# Side-chain swaps in a minibinder against a Bet v I/Major latex protein domain

The target is a Bet v I/Major latex protein domain-containing protein from Amygdaloideae.

Target sequence: MAIGQVLHELEVNVSASQAWDLYGSLELAKLVEQALPNLIDKVELIQGDGGVGTILKVTFASGSGVHKEKFTKVDHEKRVKEVEVIEGGLVELGLSLYRVRFEIIEKVEADYSSCCCIIKTTIEFDVKEDAAPNTSSLVSIDPFKNIAEVAKTHLLNKQSLPLPRPS

Starting minibinder: GPPVRGVETPENRERYERLLRRVEELQREVEELARRIKRVNPKIRPVFMLLTSFSSLEEAEREVERLEAVVEVLRFFLERLRREQ

This is the structural model for those sequences.
Amino acid sequence: MAIGQVLHELEVNVSASQAWDLYGSLELAKLVEQALPNLIDKVELIQGDGGVGTILKVTFASGSGVHKEKFTKVDHEKRVKEVEVIEGGLVELGLSLYRVRFEIIEKVEADYSSCCCIIKTTIEFDVKEDAAPNTSSLVSIDPFKNIAEVAKTHLLNKQSLPLPRPS
Amino acid sequence: GPPVRGVETPENRERYERLLRRVEELQREVEELARRIKRVNPKIRPVFMLLTSFSSLEEAEREVERLEAVVEVLRFFLERLRREQ
Repeated sequence: MAIGQVLHELEVNVSASQAWDLYGSLELAKLVEQALPNLIDKVELIQGDGGVGTILKVTFASGSGVHKEKFTKVDHEKRVKEVEVIEGGLVELGLSLYRVRFEIIEKVEADYSSCCCIIKTTIEFDVKEDAAPNTSSLVSIDPFKNIAEVAKTHLLNKQSLPLPRPS
Repeated sequence: GPPVRGVETPENRERYERLLRRVEELQREVEELARRIKRVNPKIRPVFMLLTSFSSLEEAEREVERLEAVVEVLRFFLERLRREQ
């Protein structure tokens, strides 16, 4: 069981299906690589196709290191994806668990003009018994806030392109 | 570039510049600790994000707090490794 948890929610005026097409696939990793070069230098697909068992190697910007992460849940009906760091990164500094959960939550009472959803990102983590006392301070939701804002902008830009309409 | 939020006054600009110098100091210490850890156990590769610019005074403040925590964790880790030698 995870001992610690931090989370972030962002409301976006796009459908849950549109947001899930991004979050529930390898498209999120491609977007982050292109849009946040000050965070991530490169994302490499090591195995898999975006389903459970997919492994990505993430090289962080400015020589800040490398980790590997594995998709441990991809539930297309519930729109939930879980990703765990399996090598490198914070698990070498005293964390026994570092798991990110992405959830796309449909808003059933959307306003008059909107098809809305909530992008919810949760980091679950556990600290080894012999880790430094302040090891939990290494966990930050801030990168995922940035990812969610980039995702929101991307999704809204796609939604705003009109279908052709002859006059 | 884009303006940094929260540094509109000379006082806050001076504070921001102090924070940037503190960030640089902490980053040098992080790099030195990482080198010392690698010398003790070359299989350990600590991962850090080392930022050099910010969009606001508050972001610079948070980064200083984060880097201070990173330094403390690395010192603890290094001391443990040395005792286990």

All structures and outcomes here are computed rather than measured, so read every effect on binding as a prediction.

## The binder's second helix and loop position 47

Binder Val70, in the second helix, rests against target Leu138. What does V70M do?

Prediction: The variant scores far above the starting design and becomes the template, the design on which further swaps are made. Met70 touches the same leucine, and its longer, flexible side chain probably fills the space there more completely. Elsewhere, binder Glu59 comes near the like-charged target Asp142.

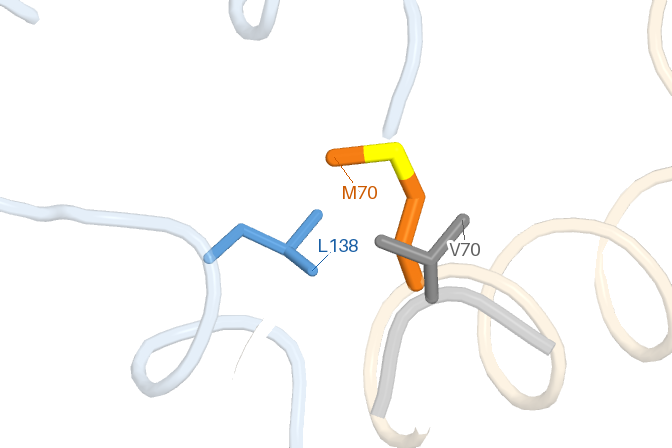
V70M beside target Leu138, with the old side chain in gray, the new one in orange and the target in blue. Here and below, any dashes link polar atoms that lie close in one sampled model; the text counts only contacts that most of the models share.

Farther along that helix, binder Phe76 lies against target Ala131 and Ala132. How does F76M fare?

Prediction: The effect is negative, and the template keeps Phe76. Met76 touches target Ala132 and Pro133 but leaves Ala131. A broad ring may cover this alanine-containing loop better than a narrow chain can.

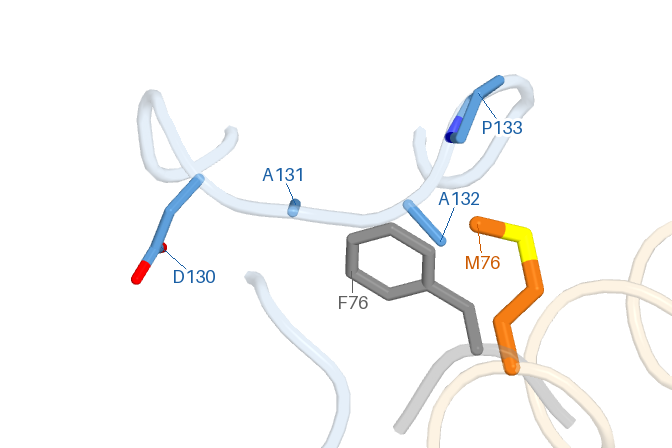
F76M with target Asp130, Ala131, Ala132 and Pro133.

Binder Val73 sits among target Ala132, Asn134 and Leu138. What follows from V73Q?

Prediction: The calculation strongly disfavors the swap, so Val73 stays. Gln73 hydrogen-bonds to target Thr135 and still meets Leu138, but gives up Ala132 and Asn134, while binder Phe76 loses target Ala131. The new bond apparently cannot pay for placing a longer, polar group in a snug site.

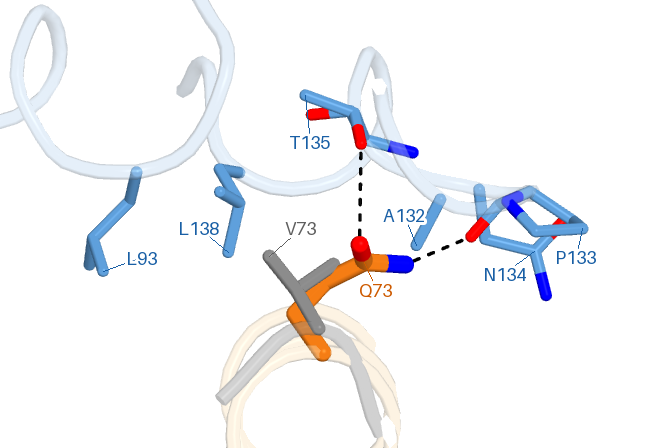
V73Q among target Ala132, Asn134, Thr135 and Leu138.

In the binder's loop, Val47 touches target Gly65. How does V47N compare with the template?

Prediction: The two score about level, and the swap is not kept. Asn47 contacts target Phe60, Gly65 and Gly89 and hydrogen-bonds to the Gly65 backbone. The cost of stripping water from the amide may cancel what these contacts offer.

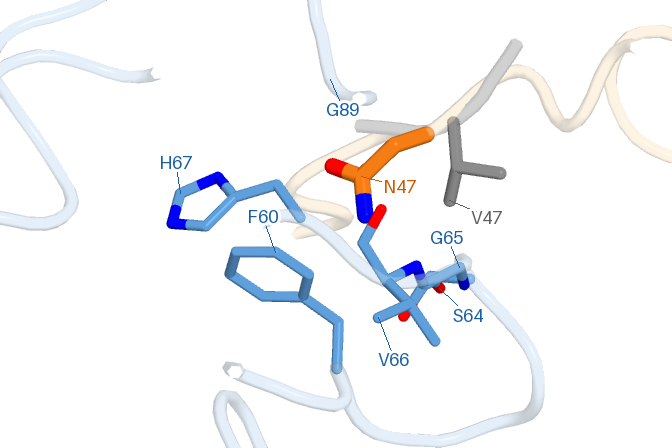
V47N near target Phe60, Gly65 and Gly89.

Binder Phe76 still covers target Ala131 and Ala132. What is the effect of F76T?

Prediction: This variant scores below the template and is set aside. Thr76 reaches only target Ala132. As with methionine, the contact with target Ala131 disappears, which suggests that the ring's breadth is useful here.

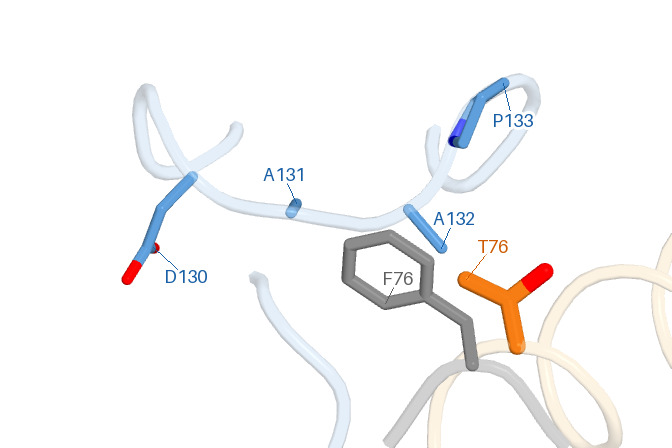
F76T beside the target stretch from Asp130 to Pro133.

With binder Val47 still against target Gly65, what happens when V47G removes its side chain?

Prediction: The effect is large and positive, and this variant becomes the template. Binder Gly47 and Arg45 both form backbone-to-backbone hydrogen bonds with target Gly89, and binder Arg66 gains contact with target Ser140. Glycine's small size and conformational freedom probably let the main chains approach in a way that valine and asparagine do not.

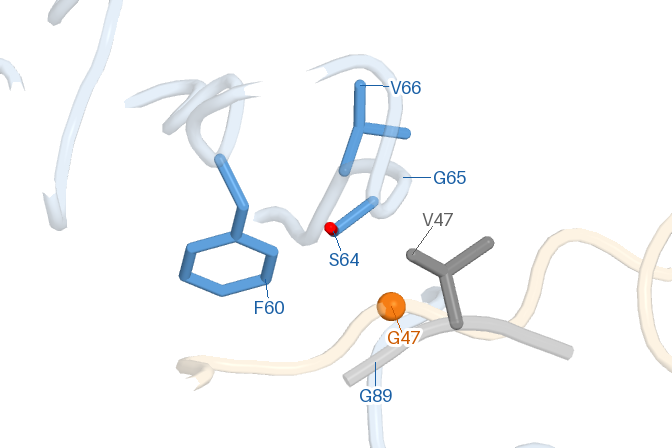
V47G with target Phe60, Ser64, Gly65, Val66 and Gly89.

## Helix positions facing the target's loops

Binder Glu31, in the first helix, only grazes target Ser62 and Ser64, while binder Phe77, in the second, leans on target Leu93. What does E31R/F77K do?

Prediction: The pair is favored by the calculation, and both swaps enter the template. Lys77 keeps the contact with target Leu93 and hydrogen-bonds to the backbone of target Glu92, a residue that binder Ile44 now touches too. Arg31 remains at the fringe. Lysine plausibly suits its site by combining a hydrocarbon stem with a bond-donating tip, but neither swap is tested alone, so the credit cannot be assigned.

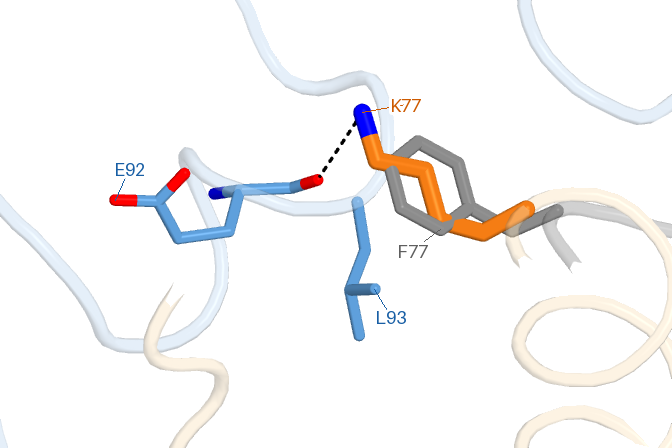
F77K beside target Glu92 and Leu93.

Binder Arg80 makes a salt bridge with target Asp130 and a hydrogen bond to its backbone. How does R80K fare?

Prediction: The effect is neutral, and Arg80 remains. Lys80 preserves the salt bridge without the backbone bond, so that bond seems to contribute little.

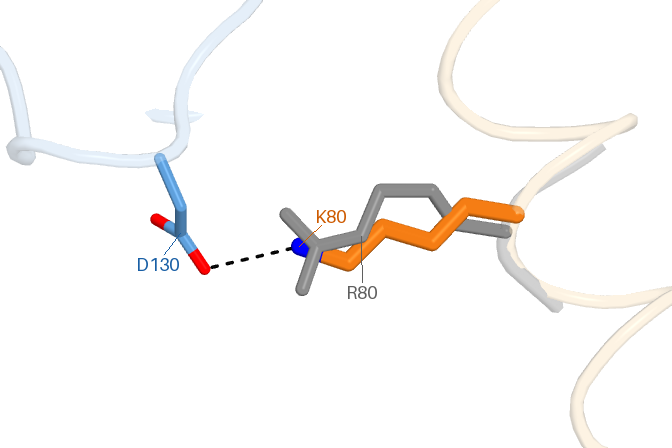
R80K opposite target Asp130.

Binder Arg66 lies along target Leu138 and Ser140 and hydrogen-bonds to the Leu138 backbone. What comes of R66L?

Prediction: The calculation has no clear preference, leaving the template as it is. Leu66 touches both target residues but makes no hydrogen bond. Nonpolar contact may be what counts here, or leucine's hydrophobicity may offset the lost bond.

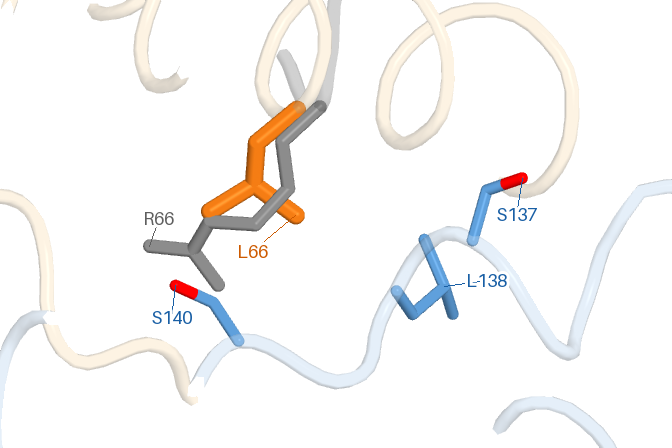
R66L with target Ser137, Leu138 and Ser140.

## Around target Ser64 and Asp142

Leu50, in the binder's loop, rests on target Ser64. What does moving its branch point with L50I do?

Prediction: The variant roughly ties with the template and is not carried forward. Ile50 only skims target Asn38, Leu39 and Ser64. Meanwhile, binder Arg31 gains a hydrogen bond to the backbone of target Ser62 and a contact with target Gly63, so small losses and gains may balance.

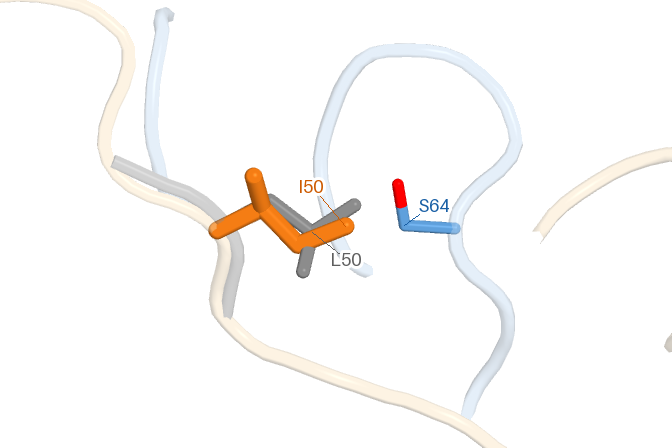
L50I next to target Ser64.

Binder Glu59, in the second helix, sits close to target Asp142, which is also negatively charged. How does E59G score?

Prediction: There is essentially no change, and Glu59 stays. Gly59 removes the like-charge pairing and hardly reaches the aspartate. Perhaps water already screens the repulsion, or any relief is offset by glycine's poor fit to a helix.

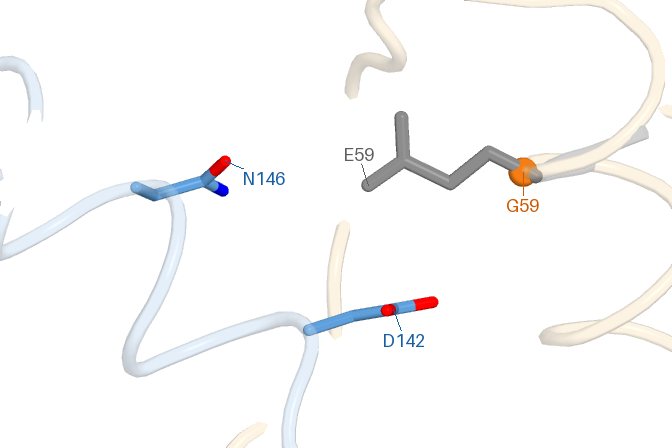
E59G near target Asp142 and Asn146.

## The target's Asp130–Leu138 stretch and Gly89 loop

In the current template, binder Val73 contacts target Asn134 and Leu138. What is the effect of V73L?

Prediction: The swap is disfavored by the calculation and is dropped. Leu73 keeps both partners, but binder Phe76 loses target Ala131 and Ala132. New contacts from binder Arg31 to target Gly63 and from binder Pro46 to target Glu92 do not make up the difference. Even nonpolar bulk at position 73 appears to disturb the neighboring ring's fit.

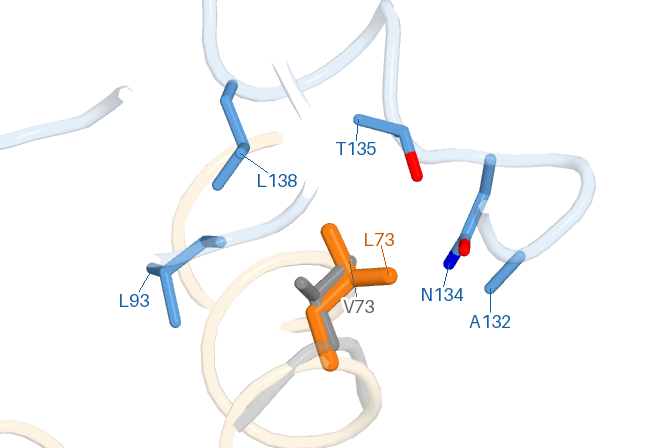
V73L among target Leu93, Ala132, Asn134, Thr135 and Leu138.

Binder Gly47 shares a main-chain hydrogen bond with target Gly89. What follows from G47R?

Prediction: The variant scores far below the template, which retains Gly47. Arg47 makes only glancing contacts, and neither it nor binder Arg45 bonds to target Gly89. Binder Ile44 also loses target Glu92, and binder Phe48 loses target Leu90, although binder Glu59 gains a hydrogen bond to target Asn146. The long side chain probably pushes the loop out of its close fit.

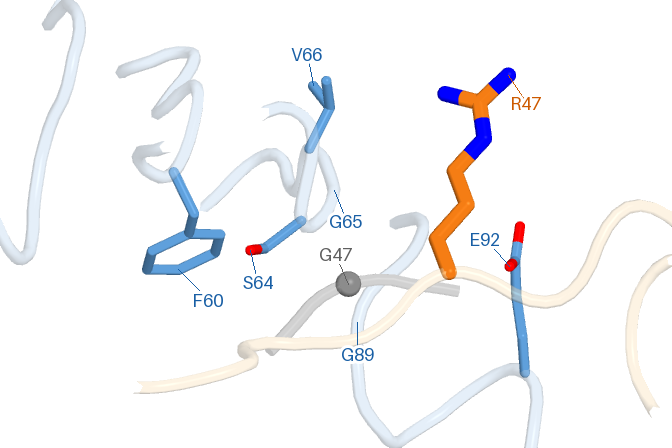
G47R with target Ser64, Gly65, Val66, Gly89 and Glu92.

Binder Arg80 engages both the charge and the backbone of target Asp130. How does R80H compare?

Prediction: It scores about the same, so the template is unchanged. His80 has no persistent contact with the target. Taken with the lysine variant, this suggests that even the salt bridge adds little, as is common for ion pairs exposed to water.

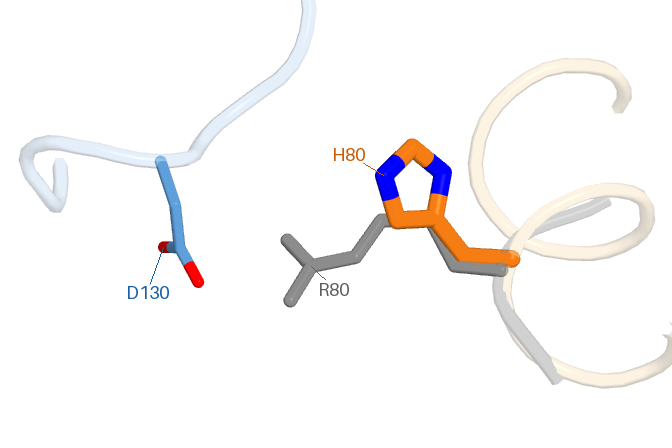
R80H opposite target Asp130.

Binder Val73 is still seated against target Asn134 and Leu138. What does V73H do?

Prediction: The effect is negative, and valine is kept. His73 touches target Leu93, Asn134, Thr135 and Leu138 and hydrogen-bonds to Thr135. Binder Pro46 trades target Leu93 for Glu92, and binder Glu59 gains a salt bridge with target Lys145. However, binder Gly47 loses its bond to target Gly89, and binder Phe76 loses target Ala131. Like glutamine and leucine, histidine seems too large to fit without unsettling other contacts.

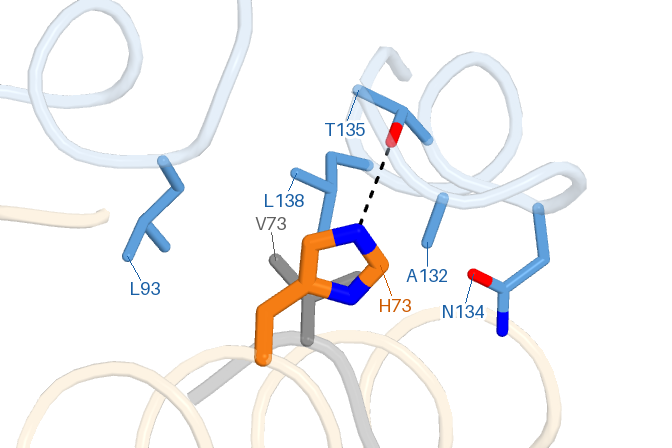
V73H among target Leu93, Asn134, Thr135 and Leu138.

Lys43, in the binder's loop, lies just within reach of target Glu92. How does K43N fare?

Prediction: The swap is neither favored nor disfavored, and it is not adopted. Asn43 has the same marginal contact. Neither side chain engages the glutamate firmly, which may be why losing the positive charge matters so little.

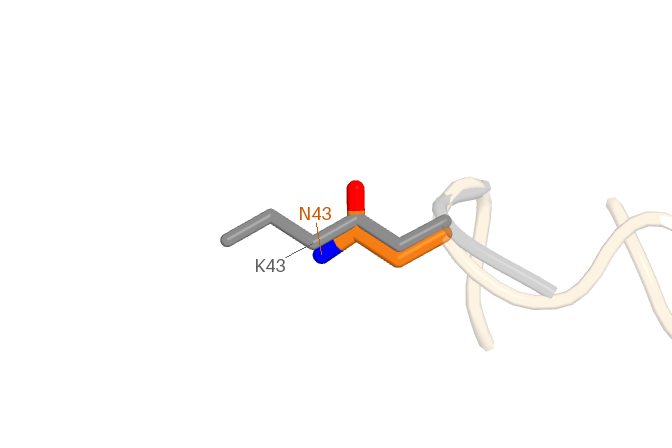
K43N, with no target residue near enough to be drawn.

Binder Arg45 hydrogen-bonds through its backbone to the backbone of target Gly89. What is the effect of R45Q?

Prediction: The variant is on a par with the template, and Arg45 stays. Gln45 keeps the bond and adds a contact with target Val66. A main-chain interaction is available to either residue, which likely explains the tolerance.

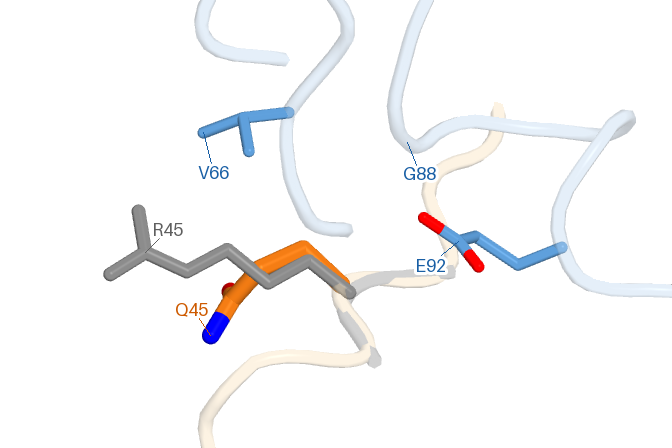
R45Q near target Val66, Gly88 and Glu92.

## The whole interface

The best design in the series carries E31R/V47G/V70M/F77K. It scores far above the starting design, and its interface is predicted with confidence.

Final sequence: GPPVRGVETPENRERYERLLRRVEELQREVRELARRIKRVNPKIRPGFMLLTSFSSLEEAEREVERLEAMVEVLRFKLERLRREQ

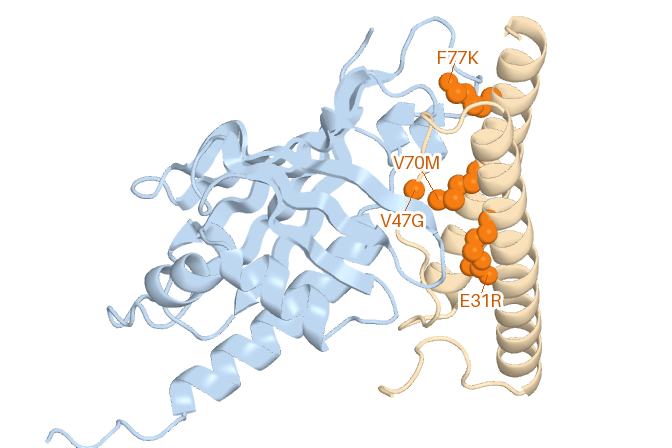
The final complex, with the target in pale blue, the binder in pale orange and the side chains that differ from the start as orange spheres.

The predictions favor a binder that meets this target with a close-fitting loop and one face of a helix. In the loop, they favor glycine at position 47, with binder residues 45 and 47 bonding to the backbone of target Gly89. Nearby, binder Phe48 contacts target Leu90 and Leu93, and binder Met49 sits among target Leu39, Ile40, Phe60, Pro143 and Phe144, though no variant tests either position.

On the second helix, the calculation prefers nonpolar side chains sized to their sites: methionine at 70 against target Leu138, compact valine at 73, and phenylalanine at 76 across target Ala131 and Ala132. Binder Lys77, which reaches target Glu92 and Leu93, is favored jointly with Arg31. Binder positions 43, 45, 50, 59, 66 and 80 tolerate the swaps tried, with no predicted gain.

The predictions argue against a bulky residue such as arginine at 47, side chains larger than valine at 73, and trading the ring at 76 for methionine or threonine. They also caution against adding a hydrogen bond at the expense of the surrounding fit.